Shaping a minibinder for a group II intron maturase domain protein

The target is a group II intron maturase-specific domain protein, or possibly one domain of it: MKARPHQKSKAKCRQRLKAITSRSRGRSLEAYRKELKAFVCGWVNYFAESSMAIFVRSTDEWLRRRIRQIYWKQWKKVRTKFAALRKLGLDDKVAWEWANTRKSYWHTANSWILSTSLTNGRLRELGWTCLGDVYK

The starting design is a 78-residue minibinder: QELTEEEFDRLMHAKDSADDFLEDLEEAREEYYGEDDDEQDDEDFAEALEEYKEKGDTDNYNYLLGVYKEFKKKRKER

In silico complex, binder last:
Amino acid sequence: MKARPHQKSKAKCRQRLKAITSRSRGRSLEAYRKELKAFVCGWVNYFAESSMAIFVRSTDEWLRRRIRQIYWKQWKKVRTKFAALRKLGLDDKVAWEWANTRKSYWHTANSWILSTSLTNGRLRELGWTCLGDVYK
Amino acid sequence: QELTEEEFDRLMHAKDSADDFLEDLEEAREEYYGEDDDEQDDEDFAEALEEYKEKGDTDNYNYLLGVYKEFKKKRKER
């Protein structure tokens, strides 16, 4: 019989991460980062003896997409999105085209535009703590 | 039959990804359109499904396809 407590704990982790990164709450980026860090540090340390490398990697990929969605929503206006993309290194034409997109946040967050501008390294520099930053 | 740990993790990931898609579909409606747009919703689903198919992400593809079928069923009940 497989150990069921780990599956339930993983599901609760995902549920909590989803709640913390919910975009309907209107939170500041700093508030998101602080709450996420507190939860991630606590959860990973509590379950540190478990072998969870696959779960950590897949959850972080999903979580980072949610973080990119937060940025996209908080930029809101076309000019703000344009300015943010330019600061992240995109040229004028590409930044303008994406700032005016009518595609959903899901599509934009999964696109090369945000994954190559808000990279995993950039998110760490901005102060975001994901599971893999603590799990070792 | 019980799911293996890996099957459970994959299904959980697929469900969470589909939930994210649905959340974003609703927010795009509010941000860009202001009301329901069944044609736009269908295009968004098709685009996501095609992306998963092209990447070979069978778990996400199959899950989202089931979600889409339920989404259309609820649309008919309106």

The target site is rich in positive charge, from K10, R14, K18, R23, R66 and K73, and also presents the aromatic rings of W62, Y105, W106 and H107. The binder meets it mainly through an acidic first helix. Every structure and outcome here is a computed prediction, with no experimental measurement behind it. Each round alters the best design so far, and substitutions carry forward only where stated.

The first round changes S to V at position 17, in helix 1, where the binder's serine has no stable contact with the target. Is predicted binding preserved, improved, or reduced? Roughly preserved, and the starting design stays. The valine only grazes target W62. Binder D9 gains a salt bridge to target R14, while binder E5 and D9 lose theirs to target K10, so gains and losses may cancel.

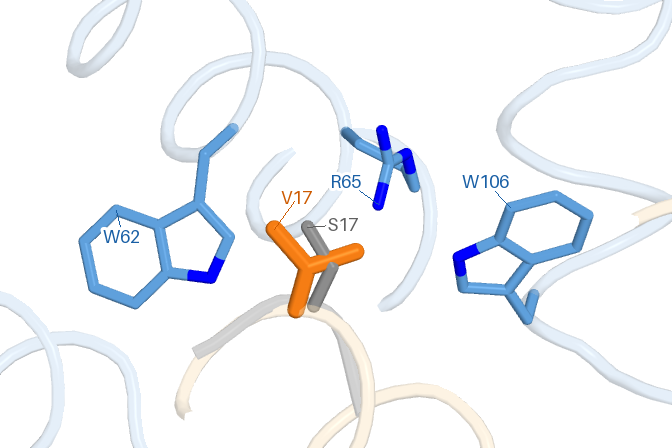
S to V at position 17, with the old side chain gray, the new one orange, and target W62, R65 and W106 blue. Only one of the repeated predictions is pictured each time, with dashes for its possible hydrogen bonds; the text follows the consensus of the predictions, so the two can differ.

Binder F8 rests against target Q7, and binder E23 forms salt bridges with target R23 and R66. Does F to H at position 8, together with E to D at position 23, raise, lower, or preserve binding? It is predicted to lower it. No reliable bound structure emerges. Poorer packing or the shorter reach of aspartate could be responsible, but the two cannot be separated.

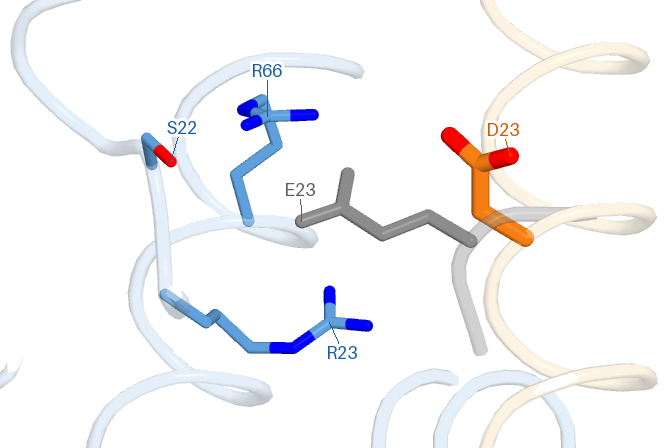
E to D at position 23, with target S22, R23 and R66.

Binder H13 lies against target R14 and hydrogen bonds to it. What consequence does H to W at position 13 have? Predicted binding becomes weaker. The binder's placement is uncertain, but the larger ring may be too bulky beside the arginine.

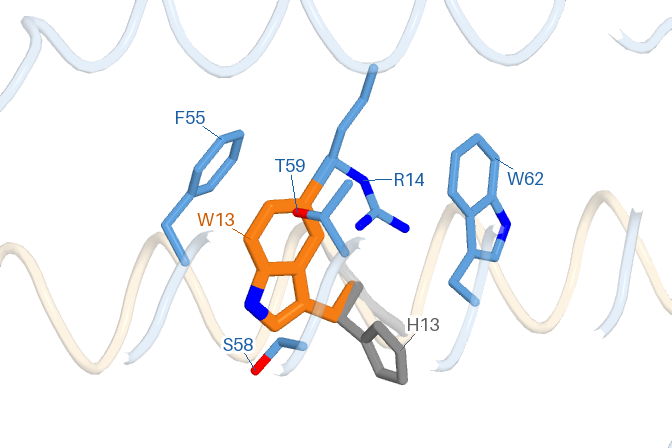
H to W at position 13, with target R14, F55, S58 and W62.

Binder M12 nestles among target K10, A11, R14 and F55. Is binding preserved, improved, or reduced following M to F at position 12? Greatly reduced, in the prediction. There is no dependable complex to inspect, though a rigid aromatic ring plausibly fails to fit where a flexible chain does.

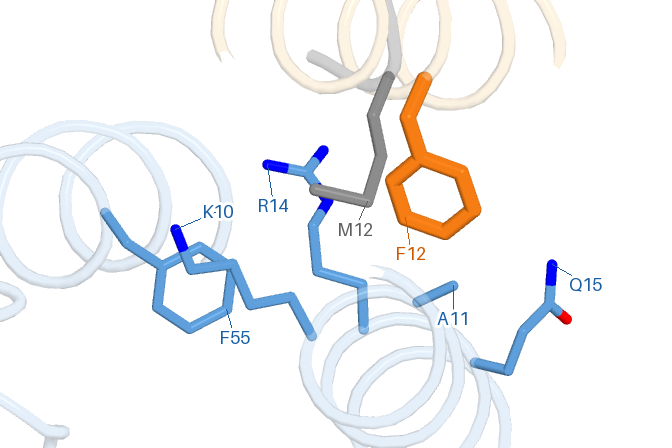
M to F at position 12, with target K10, A11, R14 and F55.

The same methionine, with the same neighbors, now changes from M to L at position 12. Does this raise, lower, or preserve predicted binding? It raises it, and L12 carries forward. Leucine keeps the contacts with target K10, A11 and R14 but no longer reaches F55. Binder F8 now touches target K10, and binder E31 and E47 hydrogen bond to target Y105 and H107, although some other contacts lapse. A compact aliphatic chain probably suits this patch, being less floppy than methionine and less bulky than phenylalanine.

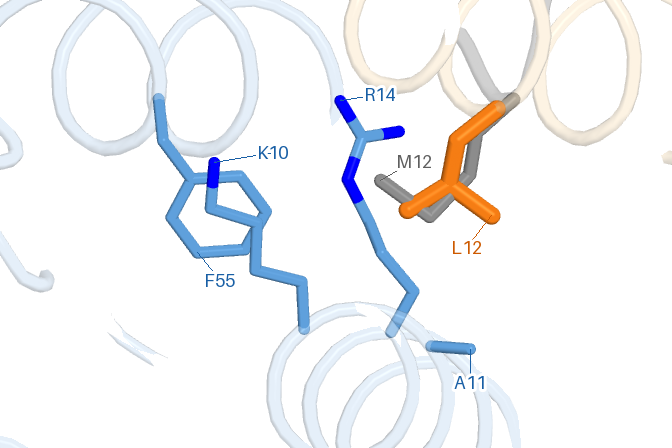
M to L at position 12, with target K10, A11, R14 and F55.

The next round pairs L to M at position 12, against target K10, A11 and R14, with N to M at position 60, a helix 3 residue without lasting target contact. What does this do to binding? It is predicted to become much weaker. M12 regains target F55, binder F8 loses target K10, and M60 makes no stable contact. Undoing the leucine probably explains part of the drop, and position 60 may add to it in a way the contacts do not show.

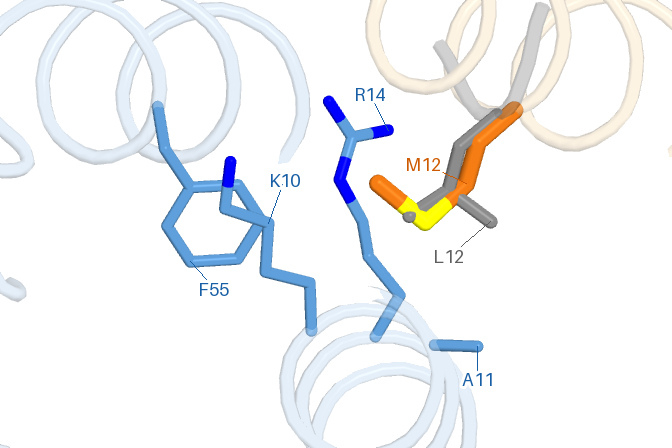
L to M at position 12, with target K10, A11, R14 and F55.

In helix 2, binder D44 has no consistent partner on the target at this stage. Is predicted binding preserved, improved, or reduced following D to Q at position 44? About preserved, so aspartate stays. Glutamine hydrogen bonds to target S104, including its backbone, but these bonds may do little more than replace bonds to water.

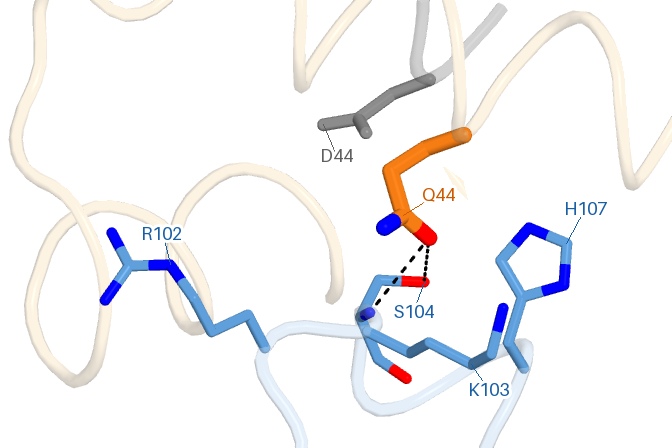
D to Q at position 44, with target R102, K103, S104 and H107.

Binder H13 now hydrogen bonds to target R14 and leans on W62, while binder A48, in helix 2, touches target W106. Does H to N at position 13, with A to G at position 48, raise, lower, or preserve binding? The prediction is that it raises it, and both substitutions carry forward. N13 keeps the hydrogen bond and fits against target R14 and S58, while G48 only brushes target W106 and H107. Binder F21, A28 and Y32 gain contacts with target H107, Y105 and R102, respectively, though binder E23 loses its bridge to target R66. Smaller side chains may let the helices settle closer, but neither substitution can take the credit alone.

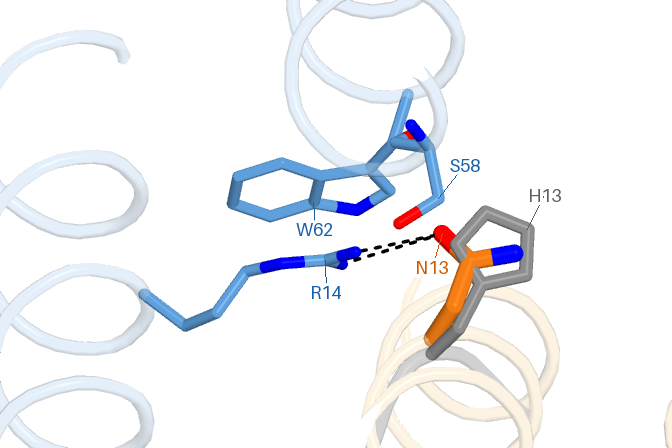
H to N at position 13, with target R14, S58 and W62.

Binder D16 pairs with target R14 and touches W62; binder E27 pairs with target R23 and K73 and touches Y105. What follows from D to G at position 16 plus E to K at position 27? Modelled binding becomes far weaker, with no trustworthy bound arrangement. Glycine removes a charge and may loosen the helix, while lysine brings positive charge toward positive partners. Either could be to blame.

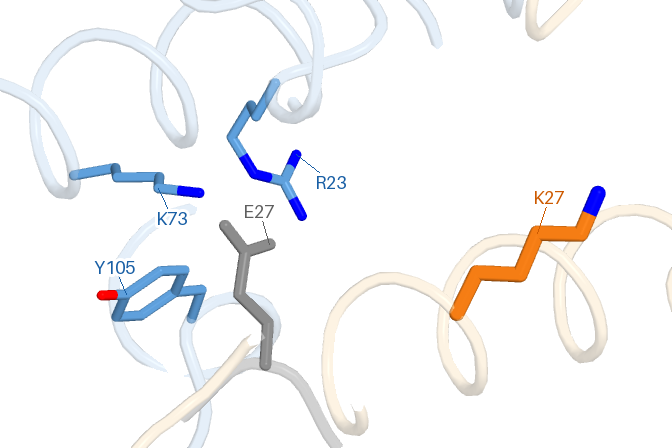
E to K at position 27, laid onto the earlier design's pose, with target R23, K73 and Y105.

Binder E5 touches target R4 and forms a salt bridge with K10, and binder F21 lies against target W106 and H107. Is binding preserved, improved, or reduced following E to K at position 5 and F to R at position 21? It is predicted to be sharply reduced. The binder cannot be placed reliably. Both substitutions add positive charge facing a positive surface, and one also removes an aromatic ring, so the loss has several plausible sources.

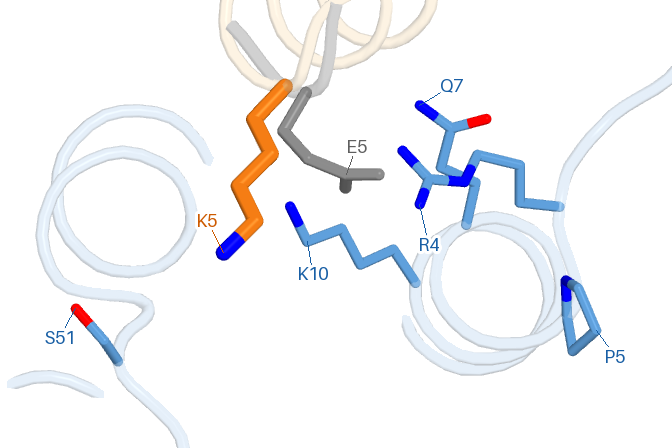
E to K at position 5, with target R4, Q7 and K10.

This round combines D to F at position 16 with D to T at position 44. Binder D16 contacts target R14 and W62, and D44 by now touches target K103, S104 and H107, hydrogen bonding to S104 and H107. Does the pair raise, lower, or preserve predicted binding? It lowers it greatly, leaving the complex unresolved. Losing the salt bridge to target R14 is a likely cause, though threonine may contribute.

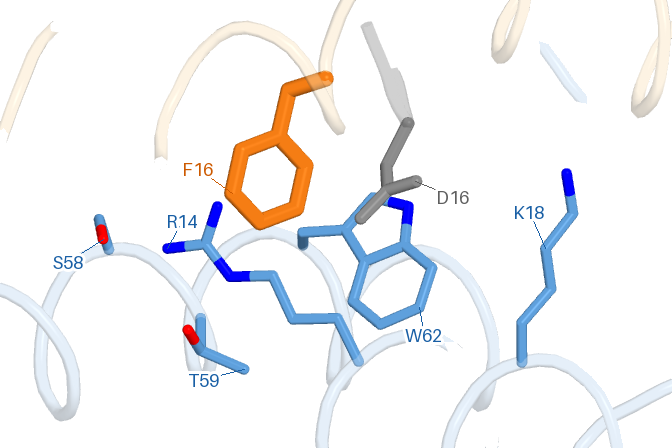
D to F at position 16, with target R14, K18 and W62.

With binder D44 now engaging target K103, S104 and H107, what consequence does D to Q at position 44 have? Essentially none is predicted, and aspartate again stays. Glutamine hydrogen bonds to target S104, while some packing elsewhere is lost, including binder F21 on target H107. The position seems to accept either polar side chain.

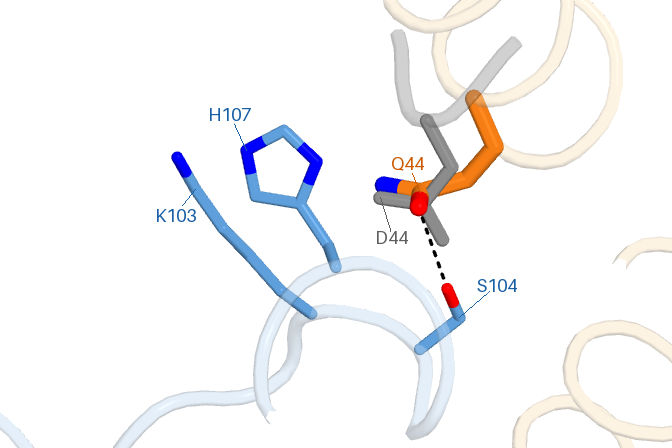
D to Q at position 44, with target K103, S104 and H107.

In helix 1, binder D24 forms a salt bridge with target R23, hydrogen bonds to Q69 and touches Y105 and W106. Is predicted binding preserved, improved, or reduced following D to S at position 24? Improved, making this the best design so far. Serine hydrogen bonds to target S104 and to the backbone of Y105 and W106, and still rests on W106. Binder D20 takes over the links to target R23 and Q69, giving up its hydrogen bond to W62. The small hydroxyl probably fits this stretch of backbone better, while the acid a turn away covers the arginine.

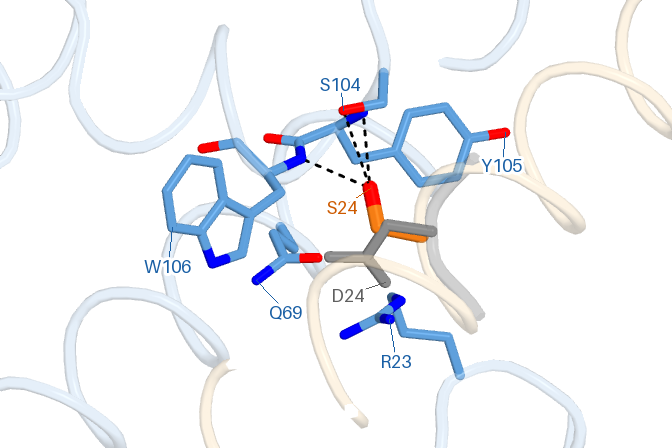
D to S at position 24, with target R23, Q69, S104, Y105 and W106.

Binder D20 now bridges target R23 and R66, hydrogen bonds to Q69 and touches W106. Does D to I at position 20 raise, lower, or preserve binding? It lowers computed binding by a wide margin, and no convincing complex forms. Isoleucine offers neither charge nor side-chain hydrogen bonds, which probably leaves those polar target groups unpartnered.

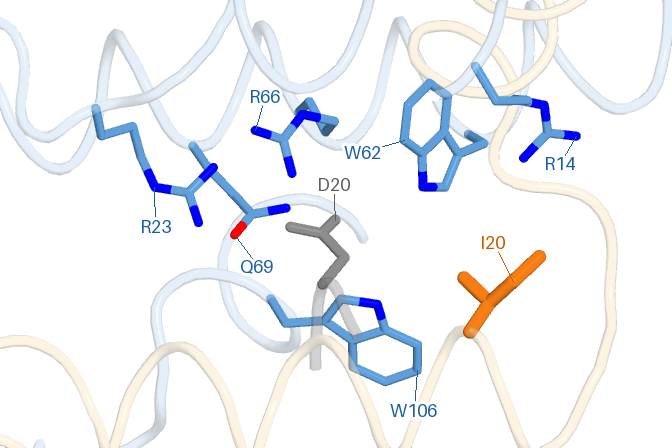
D to I at position 20, laid onto the earlier design's pose, with target R23, R66, Q69 and W106.

Binder F21 sits against target W106 and H107. What happens to binding after F to Y at position 21? It is predicted to become much weaker. Tyrosine keeps W106 but loses H107, which binder E47 now touches, and binder R29 loses its hydrogen bond to the backbone of target R102. There may be no room for the added hydroxyl without shifting the binder.

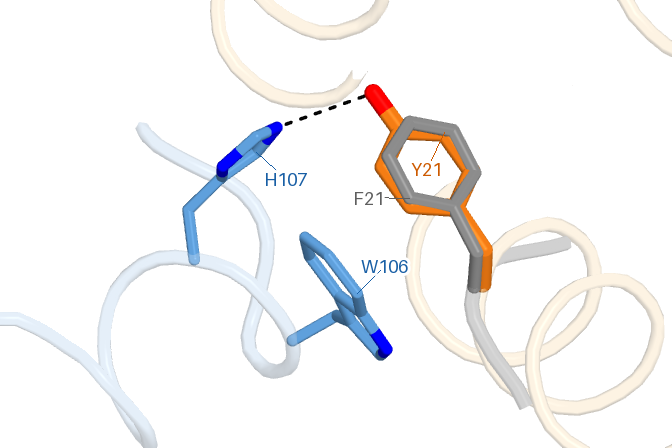
F to Y at position 21, with target W106 and H107.

In helix 2, binder E51 forms a salt bridge with target R65, touches W106 and hydrogen bonds to N110. Is predicted binding preserved, improved, or reduced following E to L at position 51? Reduced. Leucine merely rests on target N110, and binder D20 loses its contacts with target R23, Q69 and W106 while regaining its bond to W62. The glutamate's polar links may help hold both helices in place.

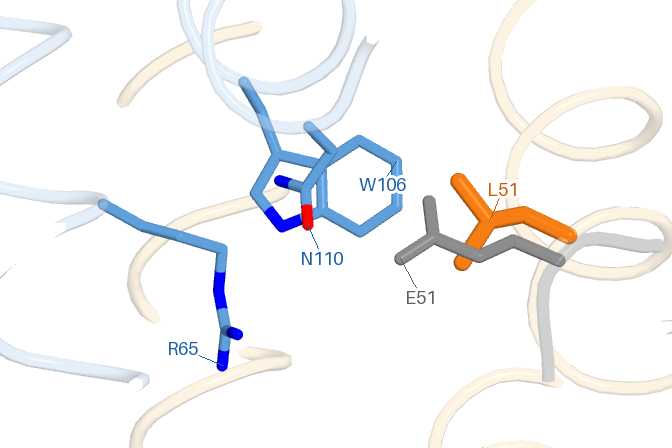
E to L at position 51, with target R65, W106 and N110.

Binder D16 now pairs with target R14 and K18 and makes a backbone hydrogen bond to target W62. Does D to P at position 16 raise, lower, or preserve binding? It is expected to lower it greatly. The bound geometry is uncertain, but proline removes the charge and tends to kink a helix, and both effects may matter.

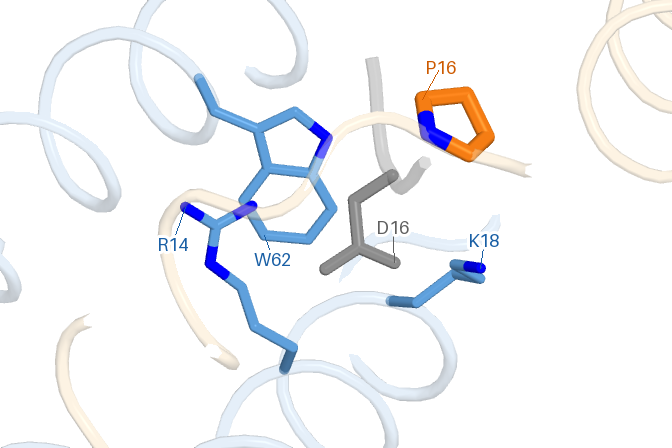
D to P at position 16, laid onto the earlier design's pose, with target R14, K18 and W62.

Binder E27 forms salt bridges with target R23 and K73 and lies along R23 and Y105. What consequence does E to Y at position 27 have? Predicted binding becomes far weaker. Tyrosine keeps the packing and hydrogen bonds to the backbone of the target's own S24, but the salt bridges vanish. Binder F21, A28 and R29 also lose contacts. Packing apparently cannot replace negative charge here.

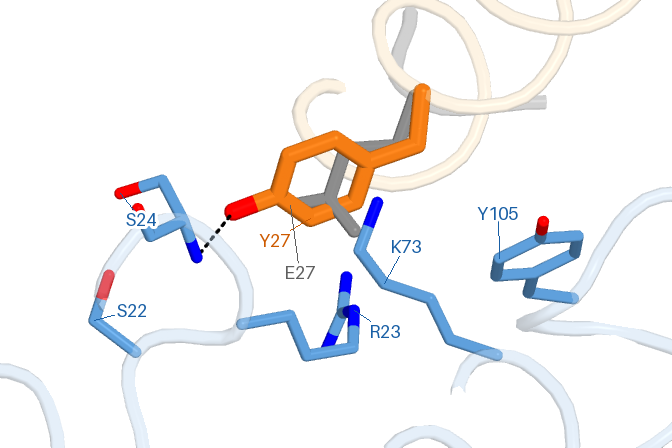
E to Y at position 27, with target R23, S24, K73 and Y105.

Binder K15 sits close to another positive charge, target K18. Is binding preserved, improved, or reduced following K to D at position 15? Greatly reduced, according to the prediction. Aspartate touches target W62 and forms no bridge with K18. Binder F8 and D20 lose packing on target K10 and R66, and binder D16 loses its backbone bond to target W62. The contacts do not fully explain so large a drop; another acid may unsettle an already acidic helix.

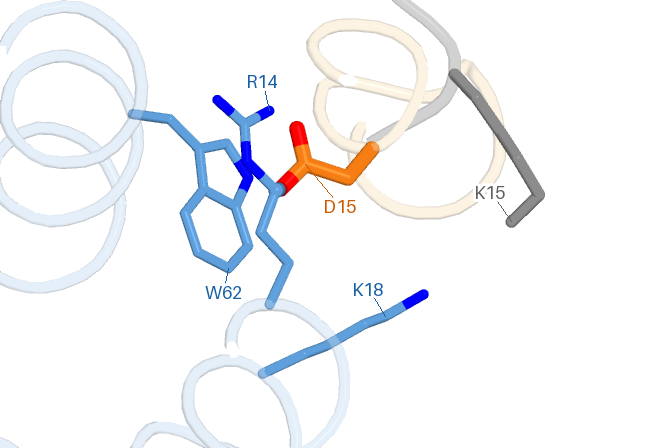
K to D at position 15, with target R14, K18 and W62.

The best design overall carries M to L at position 12, H to N at position 13, D to S at position 24 and A to G at position 48, and is predicted to bind far better than the start, with a confidently modelled interface: QELTEEEFDRLLNAKDSADDFLESLEEAREEYYGEDDDEQDDEDFAEGLEEYKEKGDTDNYNYLLGVYKEFKKKRKER

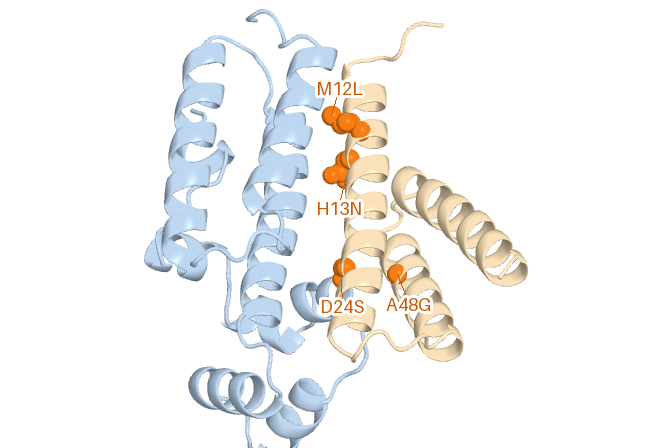
The final complex, with the target pale blue, the binder pale orange, and side chains that differ from the start as orange spheres.

Against this target, the predictions favor a stripe of acids along helix 1: binder D16 facing target R14 and K18, D20 facing target R23 and R66, and E27 facing target R23 and K73. From helix 2, binder E51 supports them by engaging target R65 and N110. More negative charge is not always favored, since position 24 does better with a small serine that bonds to the target backbone, and position 15 does better with lysine than with aspartate.

Between the charges, the predictions favor a close fit: leucine at binder position 12, and phenylalanine at 21 against target W106 and H107. Asparagine at 13 and glycine at 48 are supported only as a pair, while 17 tolerates valine and 44 tolerates glutamine. They argue against large rings at 12 and 13, tyrosine at 21, proline at 16, and trading the key acids for hydrophobic or aromatic side chains. New positive charges facing the site also look unfavorable, though that evidence comes only from paired substitutions.